The starting design was a 64-residue helical minibinder, modelled with two helices and a loop lying against its target, a pyridoxamine 5'-phosphate oxidase N-terminal domain-containing protein from Actinomycetes.

Target sequence: MLAEDVRVLAAGRTLGIFTTLMPGGQPQTSAVWPHADERHILVGTNDSRQKYRNVARDPRVNILLLDPDNSRRYIEVRGRVVQVVRGEEALALARTTFTKWTGSPQVRQAEGERVLLRVRAEHIHRKE

Starting binder: SEDEDELMSFMLDPDFDLRRRARASGASPEDLVEAMRRISELAYRYFKHGDRAALAEALRILRS

Predicted complex (target, then binder):
């Protein structure tokens, strides 16, 4: 089960800083709109993005969750992608995160293959 | 519209060109986080409430 404070933060209107590993191990960092369920942090993307190609090869990731109400507070999650999901579940995440941020369920994006990355948290560092 | 589609695409999966922004403005990591936060606020105003000025401003930031 995902720690409650991590789940609540990731499921909120929270900016995520997502780090994946390039060939040879060089970190690559990108911004994401994260989400969470009971067990995993969820990251939506499409299979044309470098972050996807990186995790398909090497599942190790970092996610920095920035507290939207306190710029000095963050939670760092070290973990790995344990599942890559396609199809309706990936589209449902896209709609959920779009609605979370925009208040609108009307998503028209269909370009590329949406993927949902399930991230298992393995080490959590809390800065307060 | 093309403008709406661009903002929608950003809200589905950000693709911020960090190198272009760094060259153009000397942007710091704090500036990029603030830009992401501001764009998300403007996107809410546009998609939820139809505020077309918010759409225009969000795109200005995204394209800057």
């Amino acid at each position: 089960m995902l720690a409650e404070d991590v789940r609540v933060l990731a499921a909120g209107r929270t900016l995520g800083i997502f780090t994946t590993l390039m060939p040879g191990g060089q970190p690559q960092t990108s911004a994401v709109w994260p989400h969470a369920d009971e067990r995993h942090i969820l990251v939506g993307t499409n299979d044309s993005r470098q972050k996807y190609r990186n995790v398909a090869r090497d599942p190790r990731v970092n996610i920095l969750l920035l507290d939207p109400d306190n710029s000095r507070r963050y939670i760092e999650v070290r973990g790995r992608v344990v599942q890559v999901v396609r199809g309706e579940e990936a589209l449902a995440l896209a709609r959920t995160t779009f609605t979370k941020w925009t208040g609108s369920p009307q998503v028209r994006q269909a370009e590329g293959e949406r993927v949902l990355l399930r991230v298992r948290a393995e080490h959590i560092h809390r800065k307060e | 519209s093309e403008d709406e589609d661009e903002l929608m695409s950003f809200m589905l999966d950000p693709d911020f060109d960090l190198r272009r922004r760094a060259r153009a403005s000397g942007a710091s990591p704090e500036d990029l986080v603030e830009a992401m936060r501001r764009i998300s606020e403007l996107a809410y105003r546009y998609f939820k409430h139809g505020d077309r000025a918010a759409l225009a401003e969000a795109l200005r930031i995204l394209r800057s």

On the binder's first helix, E4 and D5 paired with target R108, while M8, M11 and L12 gathered around target F98. In the following loop, D13 formed salt bridges with target R49 and K51. The third helix stretched from target L15 to T102. All structures and outcomes here come from computation, not from measurements at the bench.

The first candidate, D5->S + D13->P, was predicted to bind far worse than the start. It removed the acids that had paired with target R108, R49 and K51, and the binder could no longer be placed reliably. Lost charge pairing is a plausible cause, though proline may also have distorted the loop.

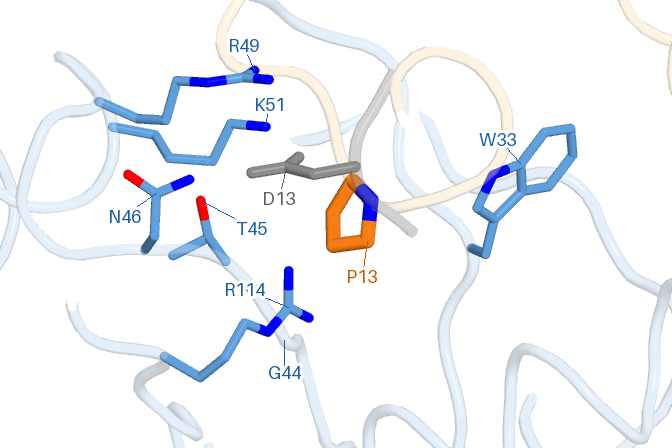
D13->P overlaid on the earlier pose, with the old side chain gray, the new one orange, and target residues including T45, R49 and K51 blue. Dashes in these pictures mark polar contacts in a single prediction; some don't hold up in repeat predictions, and the text doesn't count them.

Predicted binding also fell steeply with M11->Q + D13->S + D15->E. Binder M11 had nestled among target W33, F98, W101 and T102, a largely aromatic patch that probably suits methionine better than polar glutamine. Serine also took away the charge of binder D13. No trustworthy arrangement emerged to help separate these effects.

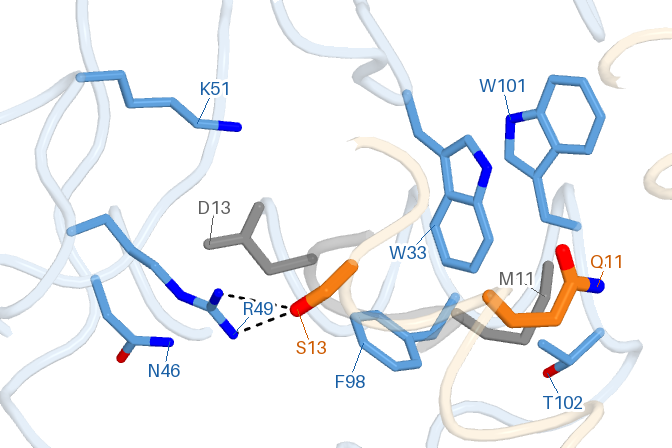
M11->Q and D13->S, with target W33, R49, K51, F98 and W101.

F16->I was predicted to bind better and became the running best. Phenylalanine had made no lasting contact from this loop position, whereas the isoleucine's backbone hydrogen-bonded to that of target A31. Binder L18 also settled against target I17, although binder D13 lost its packing against target R49. The branched side chain may have helped by shaping the loop.

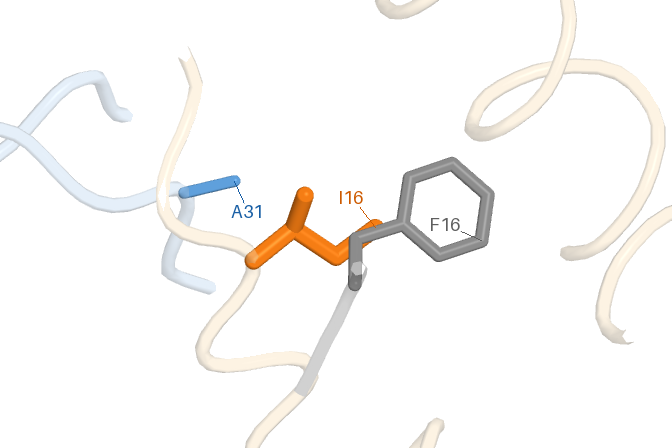
F16->I beside target A31.

On that new background, P14->L made predicted binding much worse. Leucine touched the same target residues as proline, A31, V32 and W33, but binder F10 let go of target W33 and binder D13 lost its hydrogen bond to target T45. Proline's ring restricts the backbone, which may have kept those neighbors aligned.

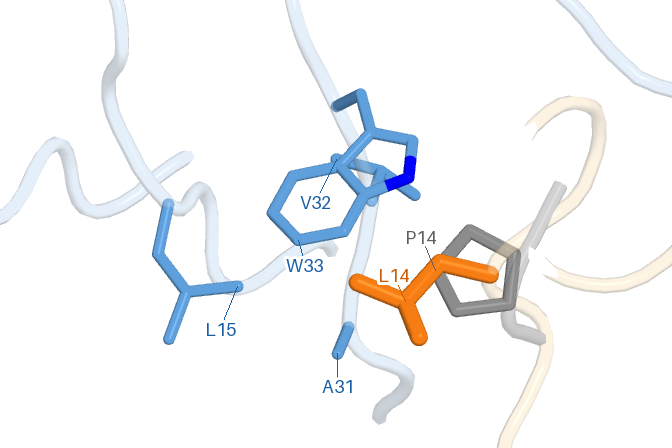
P14->L against target A31, V32 and W33.

The candidate carrying E4->D + D15->N + F47->S was expected to bind far worse, and its position on the target was uncertain. In the running best, E4 paired with target R108, D15 with target R49 and K51, and F47 rested against target F98 and T102. Shortening an acid, neutralizing another or removing the ring could each have contributed.

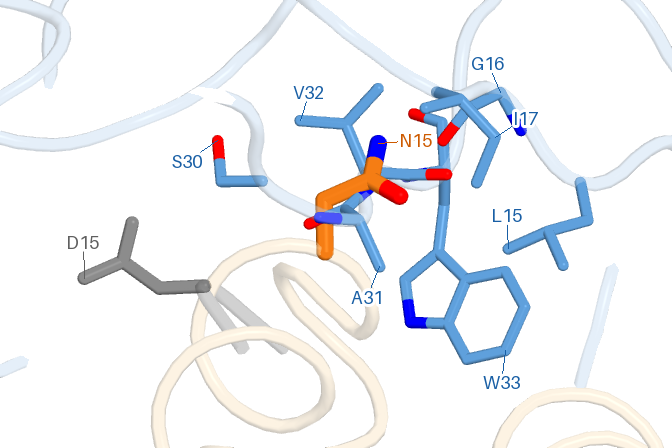
D15->N overlaid on the earlier pose, near target S30, A31 and V32.

F47->T alone brought a large drop in predicted binding. From the third helix, threonine hydrogen-bonded to the backbone of target T102 but did not reach F98, and binder M8 came away from target V107 and R108. A new polar bond apparently could not replace the ring's broad nonpolar surface.

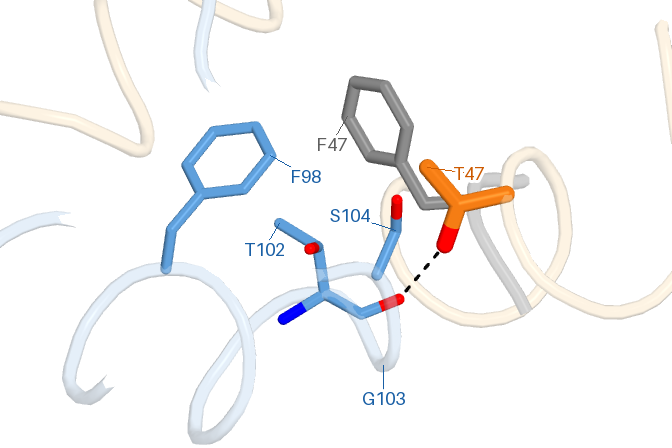
F47->T near target F98, T102 and S104.

With P14->I + D15->W + F47->T, the design was again predicted to bind far worse. It gave up the proline beside target W33, an acid facing target R49 and K51, and the ring against target F98. No dependable pose resulted, and F47->T had already been costly by itself.

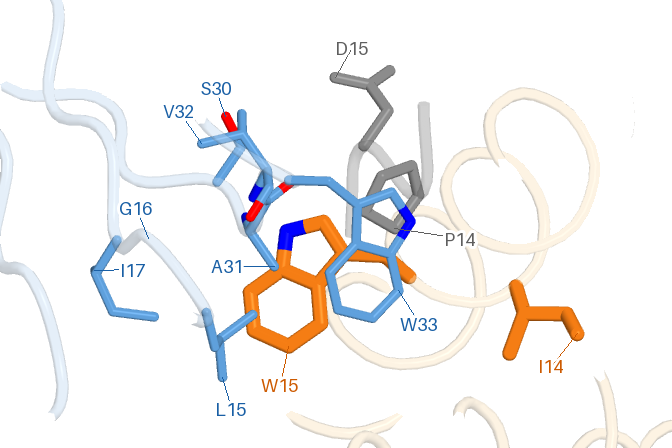
P14->I and D15->W overlaid on the earlier pose, with target A31, V32 and W33.

M36->I + A43->L, both in the third helix, left modelled binding much worse. Isoleucine kept contact with target L15 and W33 but not A31. Binder A43 had only grazed target T102, and leucine found no steady partner, while binder Y44 lost target G103. These modest shifts do not readily explain so large a drop.

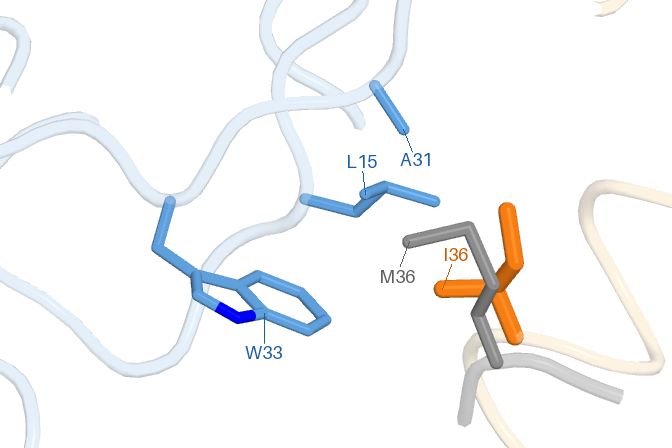
M36->I among target L15, A31 and W33.

For D13->G + I16->F + F47->I, the prediction was far worse binding, with no clear placement. Glycine removed the side chain that had engaged target T45, R49 and K51, and may have loosened the loop. The other changes undid the earlier gain at binder position 16 and removed the ring beside target F98.

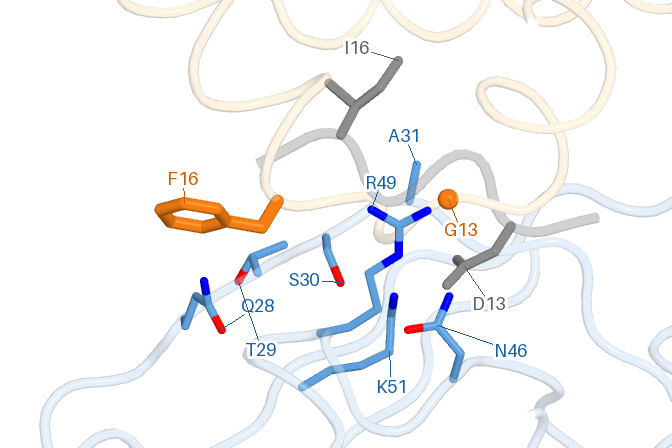
D13->G and I16->F overlaid on the earlier pose, near target A31, R49 and K51.

M36->A + F47->G was predicted to bind much worse. Alanine only brushed target L15 and W33, and glycine left target F98 untouched. The loop's contacts shifted too, with binder D15 meeting target S30 but losing its backbone bond to A31. Stripping these large side chains probably left too little nonpolar contact along the third helix.

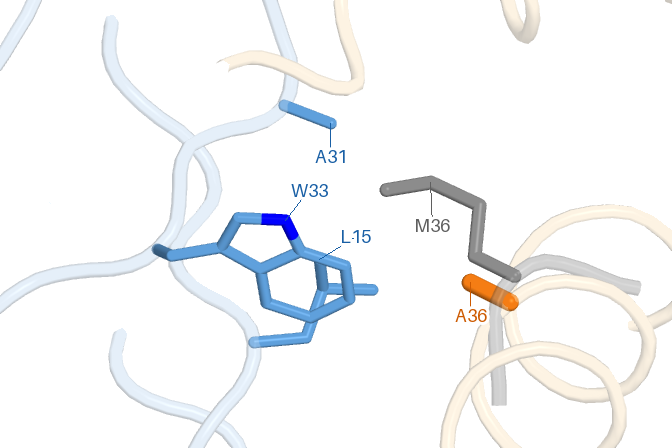
M36->A beside target L15, A31 and W33.

A large predicted loss followed S9->D + D17->L + M36->L. The new binder D9 paired with target R108, but binder E4 stopped doing so, making this more an exchange than an addition. Binder L17 found no regular contact, and binder L36 kept target L15 while losing A31 and W33. Binder F10 also lost its backbone bond to target W33.

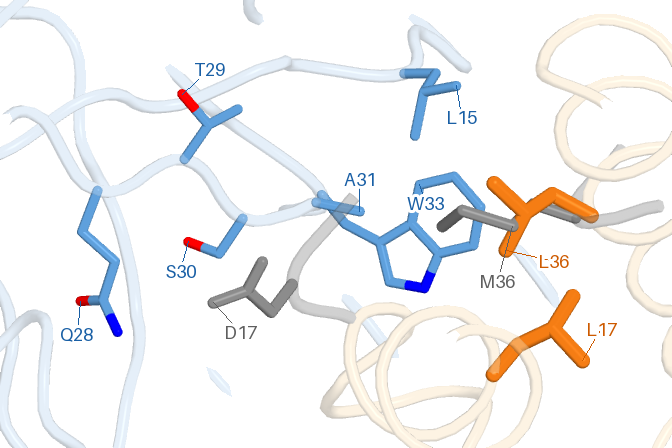
M36->L and D17->L, with target L15, Q28, S30 and W33.

M8->G + D13->W came out far worse in predicted binding, and no convincing complex formed. Binder M8 had lain against target F98, V107 and R108. Glycine offers no side chain for that job and tends to destabilize helices, while tryptophan cannot reproduce aspartate's salt bridges to target R49 and K51.

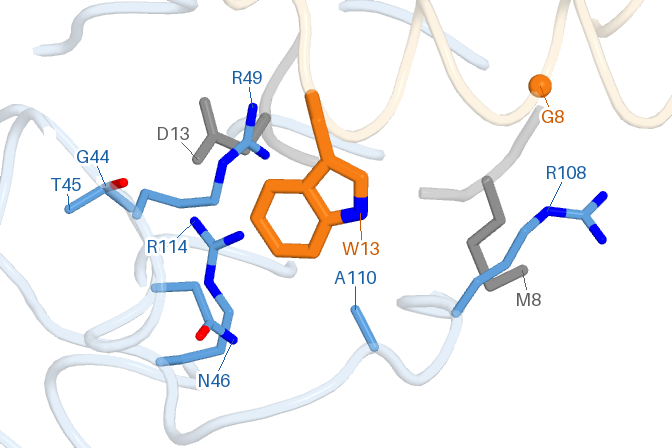
M8->G and D13->W, with target T45, R49, R108 and R114.

S1->H + D17->K + F47->Y was predicted to bind worse. Tyrosine preserved the contacts with target F98 and T102, and neither histidine nor lysine engaged the target steadily. However, binder D15 and I16 lost their backbone bonds to target A31, and D15 its salt bridge to target K51. The nearby charge reversal may have unsettled the loop, but it was not tested alone.

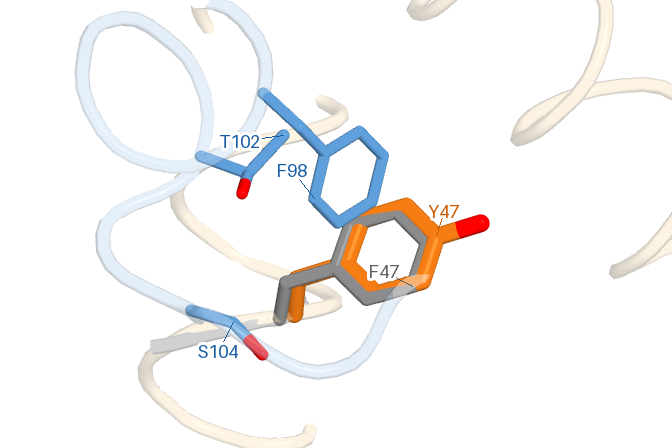
F47->Y beside target F98, T102 and S104.

The combination D13->E + R19->Q + Y44->I made expected binding far worse. Glutamate retained aspartate's partners and added a salt bridge to target R114. Binder Q19 stayed at the fringe, and binder I44 touched target W101 and T102 where tyrosine had touched T102 and G103. The contacts do not explain this result.

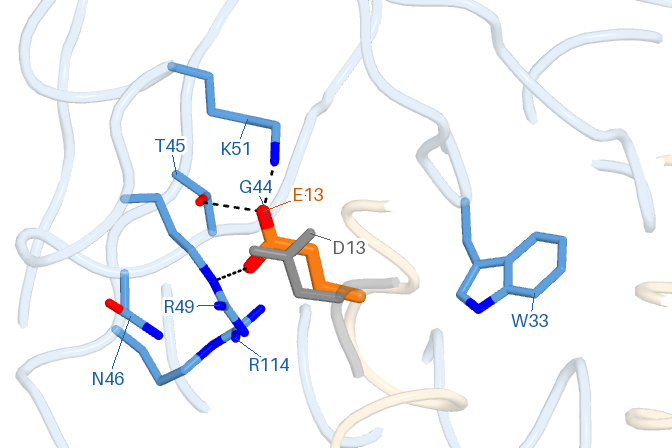
D13->E among target T45, R49, K51 and R114.

Modelled binding dropped sharply with M8->N + D15->Y + I16->Y. Asparagine lost contact with target V107. The tyrosines found surfaces to lean on, but the loop gave up its backbone bonds to target A31, the salt bridges from binder D15, and the hydrogen bond to target T45. Extra bulk seemed a poor substitute for these directional interactions.

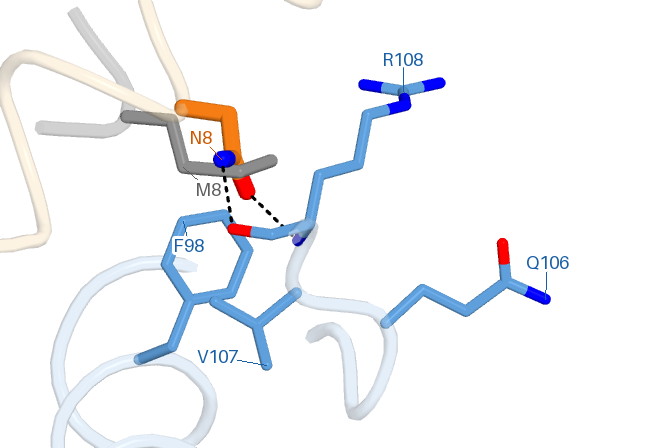
M8->N near target F98, V107 and R108.

M11->E + I16->F was also predicted to bind far worse, leaving the binder's placement unresolved. Glutamate would bring a charge into the patch around target W33, F98 and W101, where shedding its water is probably costly. Restoring phenylalanine also reversed the earlier loop improvement.

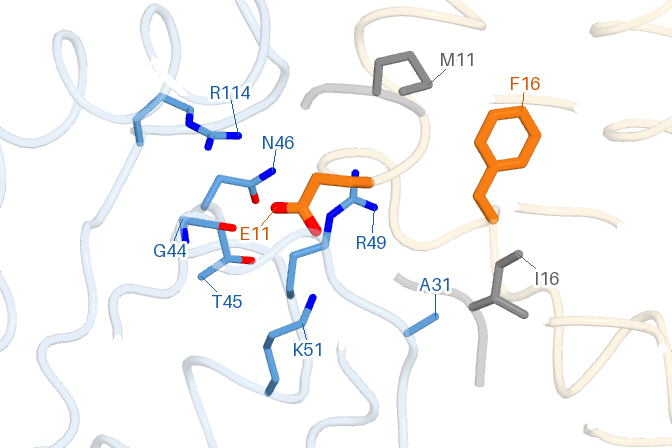
M11->E and I16->F overlaid on the earlier pose, with target A31, T45 and R49.

S40->A + Y44->E was predicted to bind better, and both changes joined I16 in the running best. Alanine, which favors helices, kept serine's contact with target W101. Glutamate stayed against target T102 and formed a new salt bridge with target R13, while the contacts from binder positions 44 and 48 to target G103 disappeared. Either the charge pair or a steadier helix could account for the gain.

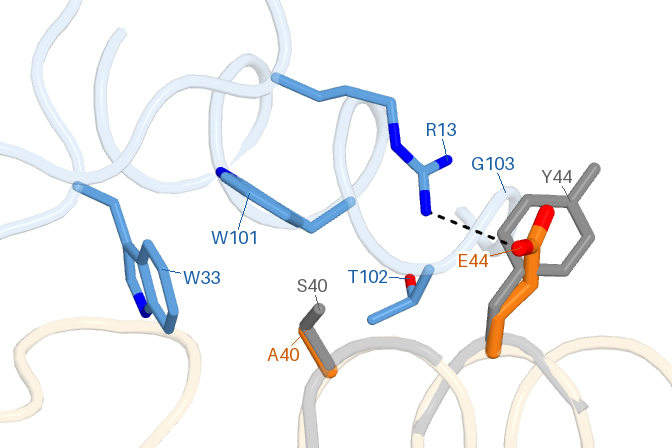
S40->A and Y44->E, with target R13, W101 and T102.

Adding A24->E + V33->I + M36->I improved predicted binding further, and all three were kept. Binder position 24, in the second helix, had no steady target contact before or after. Binder I33 brought a larger nonpolar group to target L15 and L66, and binder I36 held target L15 and W33 but not A31. M36->I had fared badly alongside A43->L, which suggests that the leucine or the surrounding sequence mattered there.

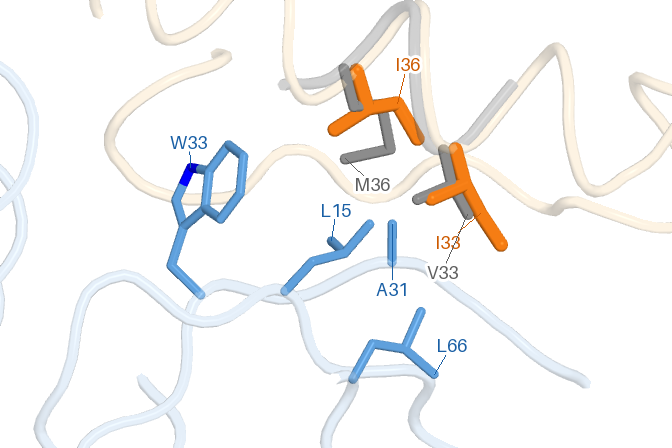
V33->I and M36->I, with target L15, A31, W33 and L66.

That candidate was the best overall and was predicted to bind far better than the start. It carried F16->I + A24->E + V33->I + M36->I + S40->A + Y44->E.

Final binder: SEDEDELMSFMLDPDIDLRRRARESGASPEDLIEAIRRIAELAERYFKHGDRAALAEALRILRS

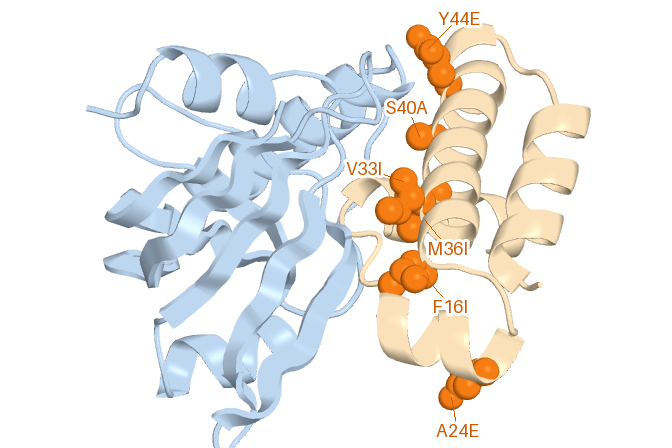
The whole final complex, with the target pale blue, the binder pale orange, and side chains that differ from the start as orange spheres.

For this target, the predictions favored nonpolar helix faces on either side of a precisely shaped acidic loop. On the first helix, that meant M8, F10, M11 and L12 covering the region around target W33 and F98, with E4 and D5 facing target R108. In the loop, it meant short acids at 13 and 15 for target R49 and K51, proline at 14, and isoleucine at 16, with the backbone bonded to target A31.

On the third helix, the predictions favored isoleucines at 33 and 36 against target L15, a small alanine at 40 by target W33 and W101, glutamate at 44 toward target R13, and phenylalanine at 47 against target F98. Only binder positions 14, 16 and 47 were tested singly, so the other preferences rest on combined changes or on contacts alone. The predictions argued against replacing the loop's proline or aspartates, putting polar residues or glycine in place of the first helix's methionines, and trading the ring at 47 for something small.